Researcher: The target is a DUF4279 domain-containing protein from Alphaproteobacteria.

Target sequence: MVAPPETDREYAYFHALGSEDARAISGILGLEPDKVWNVGDTFEVQGRKHFRRSSKWRLDSGLTDQDPLTDHVEALLNKLERKKAALQSLQSAFLTEIVCVAFVYSSFAWQLRFDLQRRATSLGISFNFDFYPFGDLHEEMVALREQVTR

Starting minibinder sequence: MREFEEELEFLEFEDLEEILELLDDPESPYSEREKAVAEEAAEVLKRLRRRIRRASGLERVRLREEAARVARKFVLRLVFMKARRRERARQ

The predicted pose of the binder on its target:
């Protein structure tokens, strides 16, 4: 029978999204991004050229996708804690978010600790949750039902 | 699937919509269940496109990012469903 091919993965990153020059953010925050591009930049996928439709400045947590999601969020907040004024200066032109990502092959439950919520709020940073539940219970229940009623 | 997921992470909404259409390949066509998911995707993304057209400034940026995430979820779901169907058919 089909088994899940992958282990669960989870991670988080910070990004600033907008239409202005995201490369300037590095100097404003005093941090080097892991990825940065501006609207109109080209990129290639499979030899085809594509164009960015927005500007993005991304900072990874420095942890791996096998480290707990909570640790990723805390690591990002630690990197950003001394940057409140700089973040405020960006927030009229950029959406500032921590994106939490999970790829799960079974049921998933996670709590965003209150202390982390409060720290992000103090910095004007919102959260986005980008979860991929590959263990679709409906499909699994259908498959199980078929096995039982044979 | 990790390599494909990495490719998708940085694609724009419009690129992801194109992938959804290309997954219904004559050599590997959608099943009936997969067609239903693809039709749902088309309707959801059509509504998001209309919202994006009405929005401006940072709200448009936010909506475009949301649309890309939604499209990516549909792409990965369809890829996963096709792979599971192929695994079940293998004997």
């Amino acid at each position: 029978m089909v088994a899940p091919p992958e282990t669960d993965r989870e991670y988080a990153y910070f990004h600033a999204l907008g239409s202005e020059d995201a490369r300037a953010i590095s100097g404003i925050l005093g941090l080097e991004p892991d990825k940065v591009w501006n609207v109109g930049d080209t990129f290639e996928v499979q030899g085809r050229k594509h164009f960015r439709r927005s500007s993005k400045w991304r900072l990874d947590s420095g942890l791996t996708d096998q480290d707990p999601l909570t640790d990723h969020v805390e690591a990002l907040l630690n990197k950003l804690e001394r940057k409140k004024a700089a973040l405020q200066s960006l927030q009229s032109a950029f959406l500032t978010e921590i994106v939490c990502v999970a790829f799960v092959y079974s049921s998933f439950a996670w709590q965003l600790r209150f202390d982390l919520q409060r720290r992000a709020t103090s910095l004007g940073i919102s959260f986005n949750f980008d979860f991929y539940p590959f263990g679709d219970l409906h499909e699994e229940m259908v498959a199980l039902r078929e096995q039982v009623t044979r | 699937m990790r390599e494909f997921e990495e490719e998708l992470e940085f694609l724009e909404f419009e690129d992801l919509e194109e992938i959804l259409e290309l997954l219904d390949d004559p050599e590997s066509p959608y099943s009936e269940r997969e067609k239903a998911v693809a039709e749902e995707a088309a309707e959801v993304l059509k509504r998001l496109r209309r919202r994006i057209r009405r929005a401006s400034g940072l709200e448009r940026v936010r909506l475009r990012e949301e649309a890309a995430r939604v499209a990516r979820k549909f792409v990965l779901r369809l890829v996963f469903m096709k792979a599971r169907r192929r695994e079940r058919a293998r004997q």

Modeller: All the structures and binding outcomes discussed here are computed predictions, not measurements.

Researcher: Does the binder tolerate R72V with M81R without losing affinity?

Modeller: No, predicted affinity falls sharply. Binder R72 forms a salt bridge with target D130 and a hydrogen bond to Y132, and valine can make neither. Binder M81 has no stable contact. That points to R72V, but the mutations come together and the variant has no reliable pose to inspect. The starting design remains the parent.

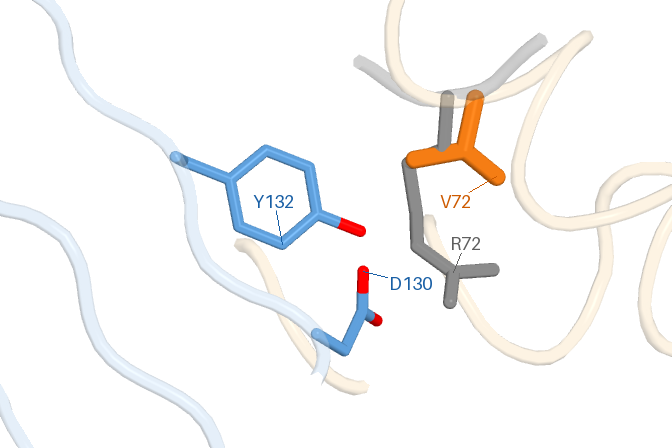
R72V beside target D130 and Y132, with the old side chain gray, the new one orange and target residues blue. Dashes in these pictures mark polar contacts in a single prediction; the text goes by what most predictions agree on, which may be fewer bonds.

Researcher: Is binding enhanced by E5Q with D15E?

Modeller: Yes, predicted binding is enhanced, and this becomes the parent. Binder Q5 stays against target F103 and exchanges a salt bridge with R9 for hydrogen bonds to R9 and Y11. The longer E15 keeps its hydrogen bond to target H50, while also reaching F43 and pairing with R53. Either mutation could be responsible.

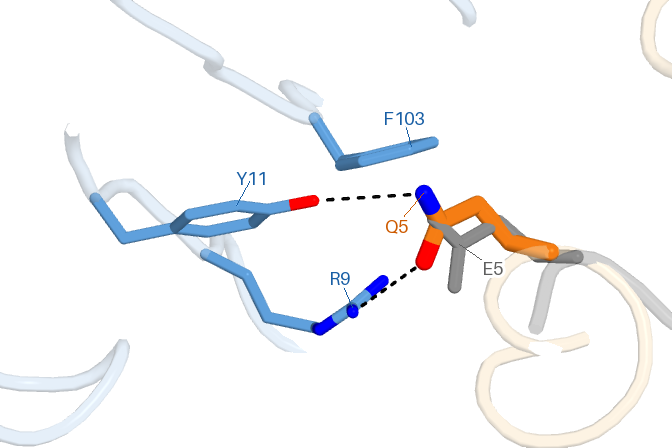
E5Q with target R9, Y11 and F103.

Researcher: Say whether L58V with R62Y raises binding.

Modeller: It doesn't; it lowers predicted binding. Binder L58 rests on target A93, F94 and L95, a nonpolar patch that the shorter valine no longer holds. Y62 touches target L95 as the arginine did, so lost leucine packing is the likelier cause. The parent stays.

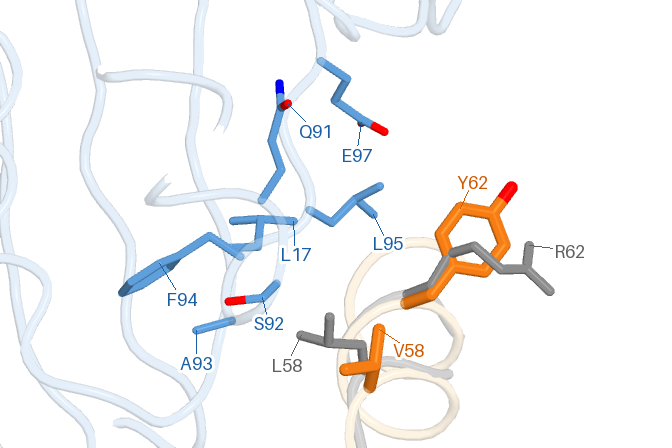
L58V and R62Y near target A93, F94 and L95.

Researcher: What would you expect E6D with F80Y to do to binding strength?

Modeller: Probably strengthen it, and both mutations are carried forward. Binder E6 only grazes target R9, whereas D6 forms a salt bridge with it. Y80 preserves the ring's packing against target Y105, F134 and L137, and adds packing and a hydrogen bond with H138. This step cannot separate the two contributions.

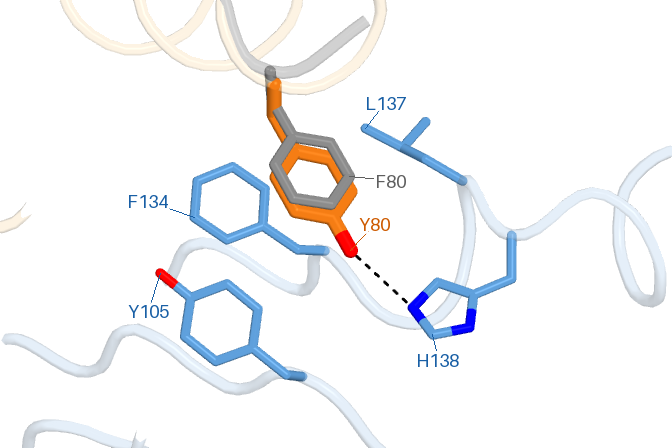
F80Y among target Y105, F134, L137 and H138.

Researcher: Following L11V and S28N, how does the binder compare with the parent?

Modeller: It is predicted to bind comparably, so the parent stays. Both positions lie in binder loops. L11 skims target F43 and V45; in the variant, binder V11, E15 and I19 all settle against V45, to no evident benefit. Position 28 has no lasting contact either way.

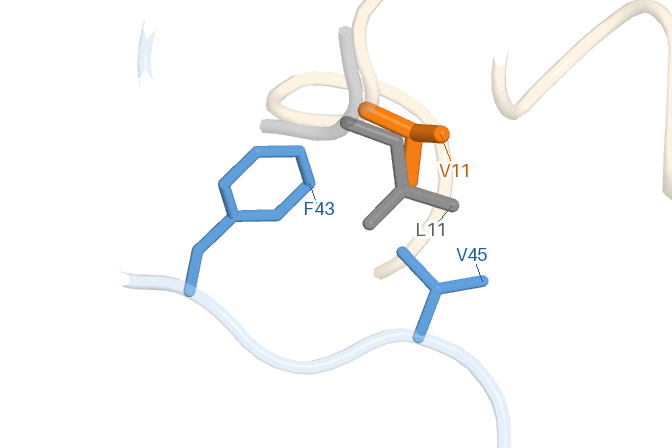
L11V beside target F43 and V45.

Researcher: With R84K and R90A, would the binder hold the target more firmly?

Modeller: No, about as firmly in the model, and neither is kept. Binder position 84 loses its packing against target H138, and position 90 its faint contact with target M1 and V2. These contacts near the binder's C-terminus appear dispensable.

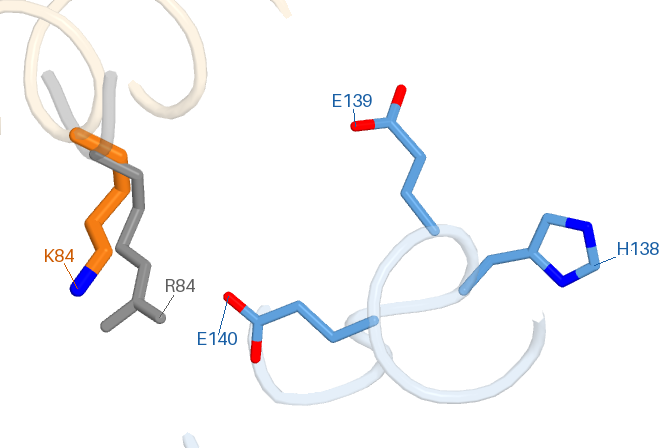
R84K near target H138, E139 and E140.

Researcher: Is M1N with F10D tolerated without loss of affinity?

Modeller: Yes, predicted affinity is about unchanged, and the parent stands. Binder N1 gives up methionine's contact with target F134. D10 loses the ring's contact with target R58, but still meets K35 and W37 and keeps the backbone hydrogen bond to R52. Its new salt bridge with K35 may offset the losses.

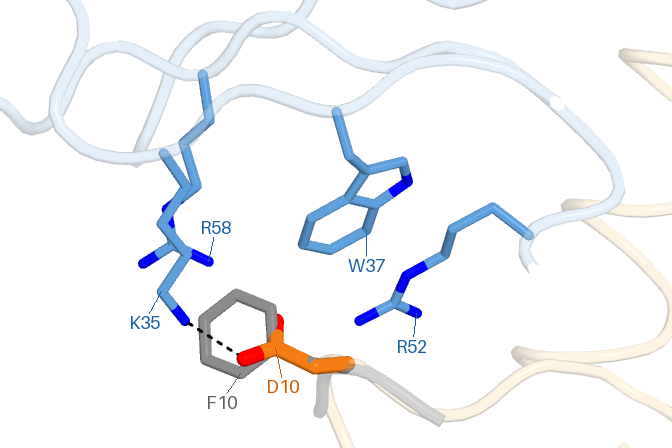
F10D with target K35, W37, R52 and R58.

Researcher: Does M1K with Y80L enhance binding?

Modeller: No, computed binding is essentially unaltered, so neither is adopted. Binder K1 leaves target F134. L80 retains F134 and meets target E6, but loses Y105, L137 and H138. New packing elsewhere, including binder L76 against target F103, may compensate. An aromatic ring at position 80 seems optional here.

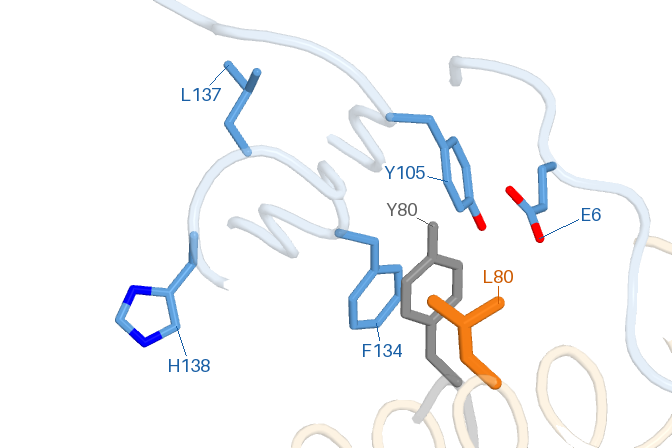
Y80L among target E6, Y105, F134, L137 and H138.

Researcher: Say whether V61K with R62V raises binding.

Modeller: It doesn't; modelled binding drops, and the parent stays. Binder V61, on helix 4, sits against target L17, G18 and S54. Lysine leaves the first two for S19 and R53, hydrogen bonding to the R53 backbone. V62 still touches target L95, but binder L58 no longer does. A long, charged side chain may suit position 61 poorly, although both steps replacing R62 fare worse, so that arginine may matter too.

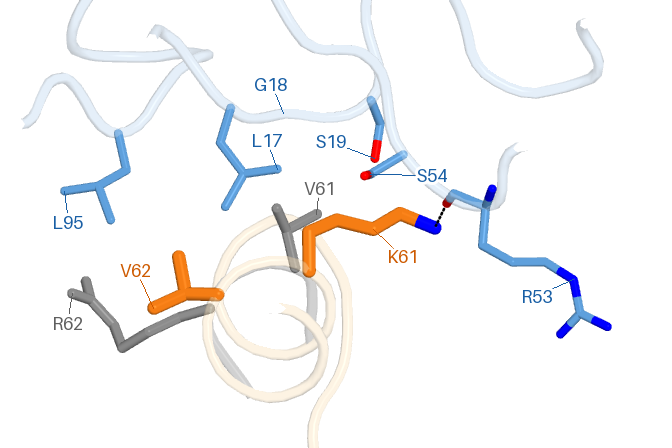
V61K and R62V with target L17, G18, S19, R53, S54 and L95.

Researcher: What should E65D with Y80F do to binding, if anything?

Modeller: Probably nothing, and the parent is retained. The shorter binder D65 keeps target L17, loses H15 and the K56 salt bridge, and lies near the like-charged E97. F80 keeps its packing except with target H138, where the hydrogen bond also goes. The contacts don't explain why these losses cost so little, but they caution against crediting the earlier gain to the tyrosine hydroxyl.

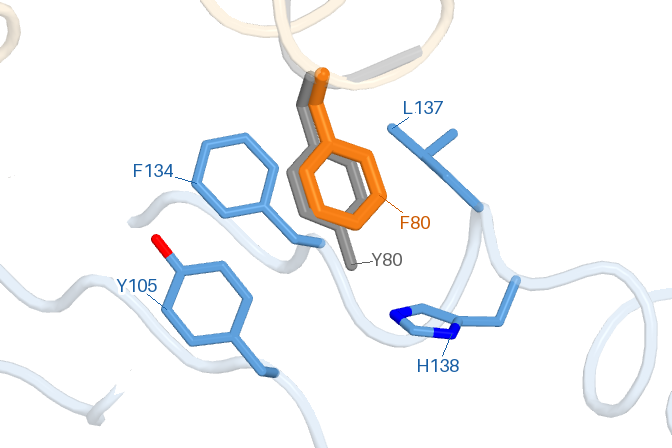
Y80F with target Y105, F134, L137 and H138.

Researcher: After F10R and R84M, how does binding compare with the parent's?

Modeller: It is predicted to be comparable, and neither carries forward. Binder R10 leaves target K35, W37 and R58, hydrogen bonds to the E44 backbone and sits near the positive R52. M84 only brushes target L137 and H138. The backbone hydrogen bond to R52 survives with phenylalanine, aspartate or arginine at position 10, which may explain its tolerance.

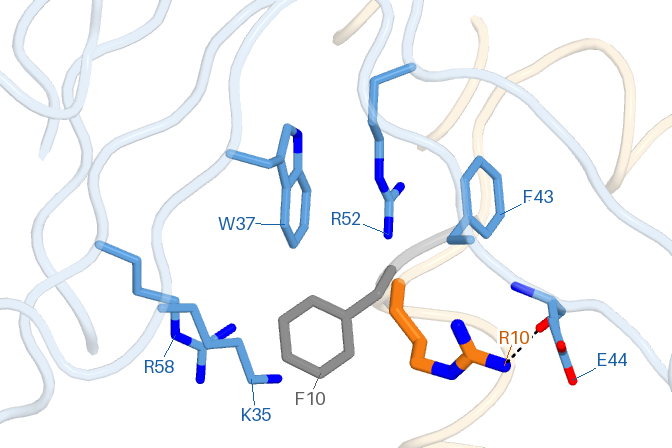
F10R near target K35, W37, E44, R52 and R58.

Researcher: Would E15L with E87V give a firmer hold?

Modeller: No, the predicted hold is far weaker, and the parent stays. Binder E15 lies against target F43 and hydrogen bonds to H50. In the variant the pose shifts: L15 meets target V148 instead, and binder Q5 loses target R9, F103 and Y105. Position 87 has only a glancing contact to lose, so I infer that the polar side chain at 15 helps set the binder's orientation.

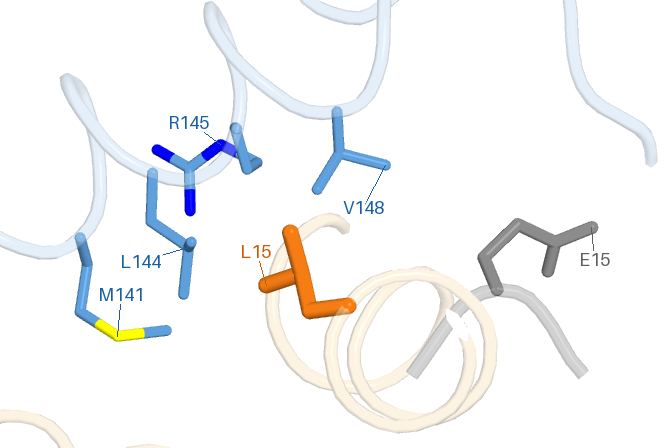
E15L near target M141, L144, R145 and V148, with the old binder laid onto the new pose.

Researcher: Can the binder take K73Y with E87D without losing affinity?

Modeller: Yes, computed affinity holds level, leaving the parent in place. Y73 still contacts target Y132 but lacks lysine's salt bridge with D130 and hydrogen bond to the F131 backbone. Binder R69 picks up a salt bridge with D130, possibly covering the loss. D87 makes no persistent contact.

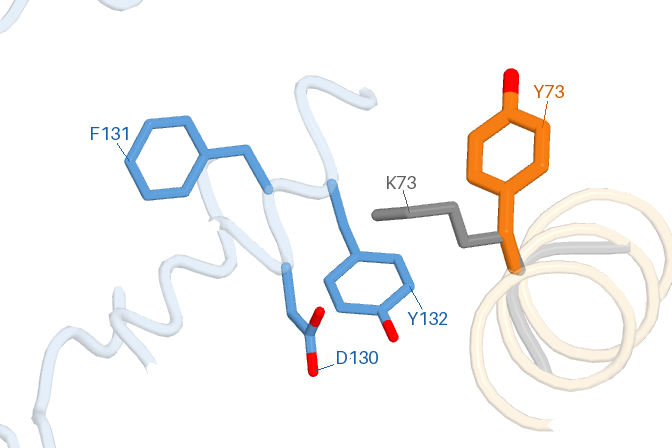
K73Y beside target D130, F131 and Y132.

Researcher: Is binding enhanced by R84L with E87M?

Modeller: No, it is essentially unaltered in the prediction, and neither is kept. Binder L84 trades target H138 for L137, E140 and M141, while M87 reaches target M141 and L144. Nonpolar side chains fit this largely nonpolar stretch, yet the extra packing brings no evident gain.

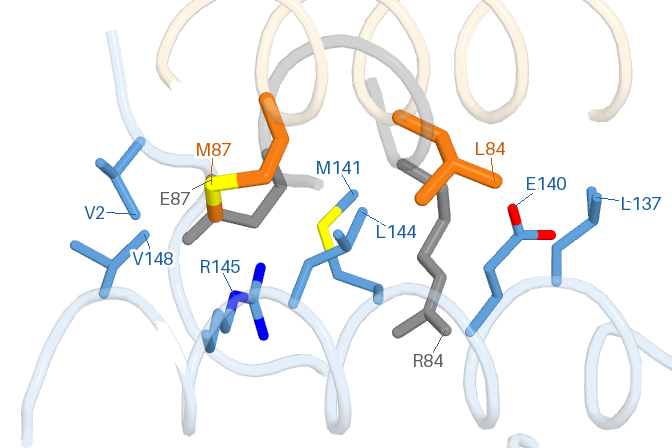
R84L and E87M near target L137, E140, M141 and L144.

Researcher: Say whether M1S with E9K raises binding.

Modeller: It doesn't; it lowers predicted binding, so the parent stays. Binder E9, on helix 1, hydrogen bonds to target Y11 and pairs with R58. Lysine turns to target Y13 and D130 instead. S1 loses target F134, but other variants shed that contact without penalty. The charge reversal is therefore the likelier cause, despite its new salt bridge.

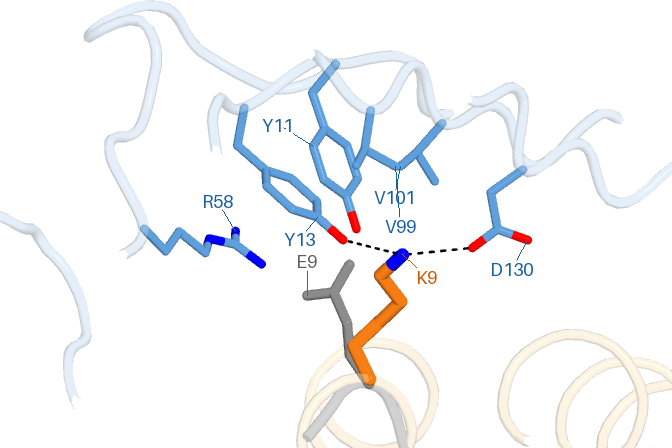
E9K with target Y11, Y13, R58 and D130.

Researcher: What effect on binding would you expect from M1F with R84K?

Modeller: Probably none, and the parent is unchanged. Binder F1 lies against target F134 as methionine does, while K84 leaves target H138 and just grazes D136. Binder Y80 also loses H138, again suggesting that this histidine contributes little.

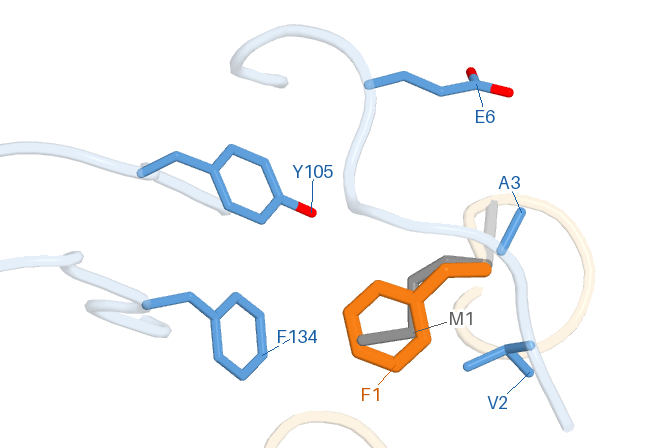
M1F near target V2, A3, E6, Y105 and F134.

Researcher: Which design is best overall?

Modeller: The one carrying E5Q, E6D, D15E and F80Y. It is predicted to bind far better than the start, with a confidently modelled interface.

Final sequence: MREFQDELEFLEFEELEEILELLDDPESPYSEREKAVAEEAAEVLKRLRRRIRRASGLERVRLREEAARVARKFVLRLVYMKARRRERARQ

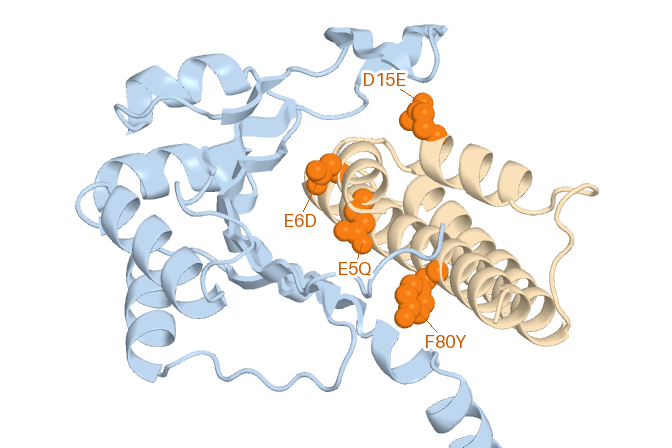
The final complex, with the target pale blue, the binder pale orange and side chains that differ from the start as orange spheres.

Researcher: What does this target want from a binder?

Modeller: On binder helices 1 and 2, the predictions favor polar and acidic side chains: Q5 and D6 facing target R9, E9 facing target Y11 and R58, and E15 reaching target F43 and H50. On helix 4, they favor nonpolar L58 and V61 against the target patches around L95 and L17, and R72 engaging target D130 and Y132. Position 80 suits a bulky hydrophobic side chain against target F134, with tyrosine, phenylalanine and leucine all accommodated.

Binder positions 1, 10 and 84 accept varied chemistry, and added packing near the C-terminus earns no predicted gain. Because the mutations come in pairs, individual assignments remain inferences. Within that limit, the predictions argue against a positive charge at 9, a nonpolar replacement at 15 or 72, a shorter side chain at 58, a long charged one at 61, and giving up R62.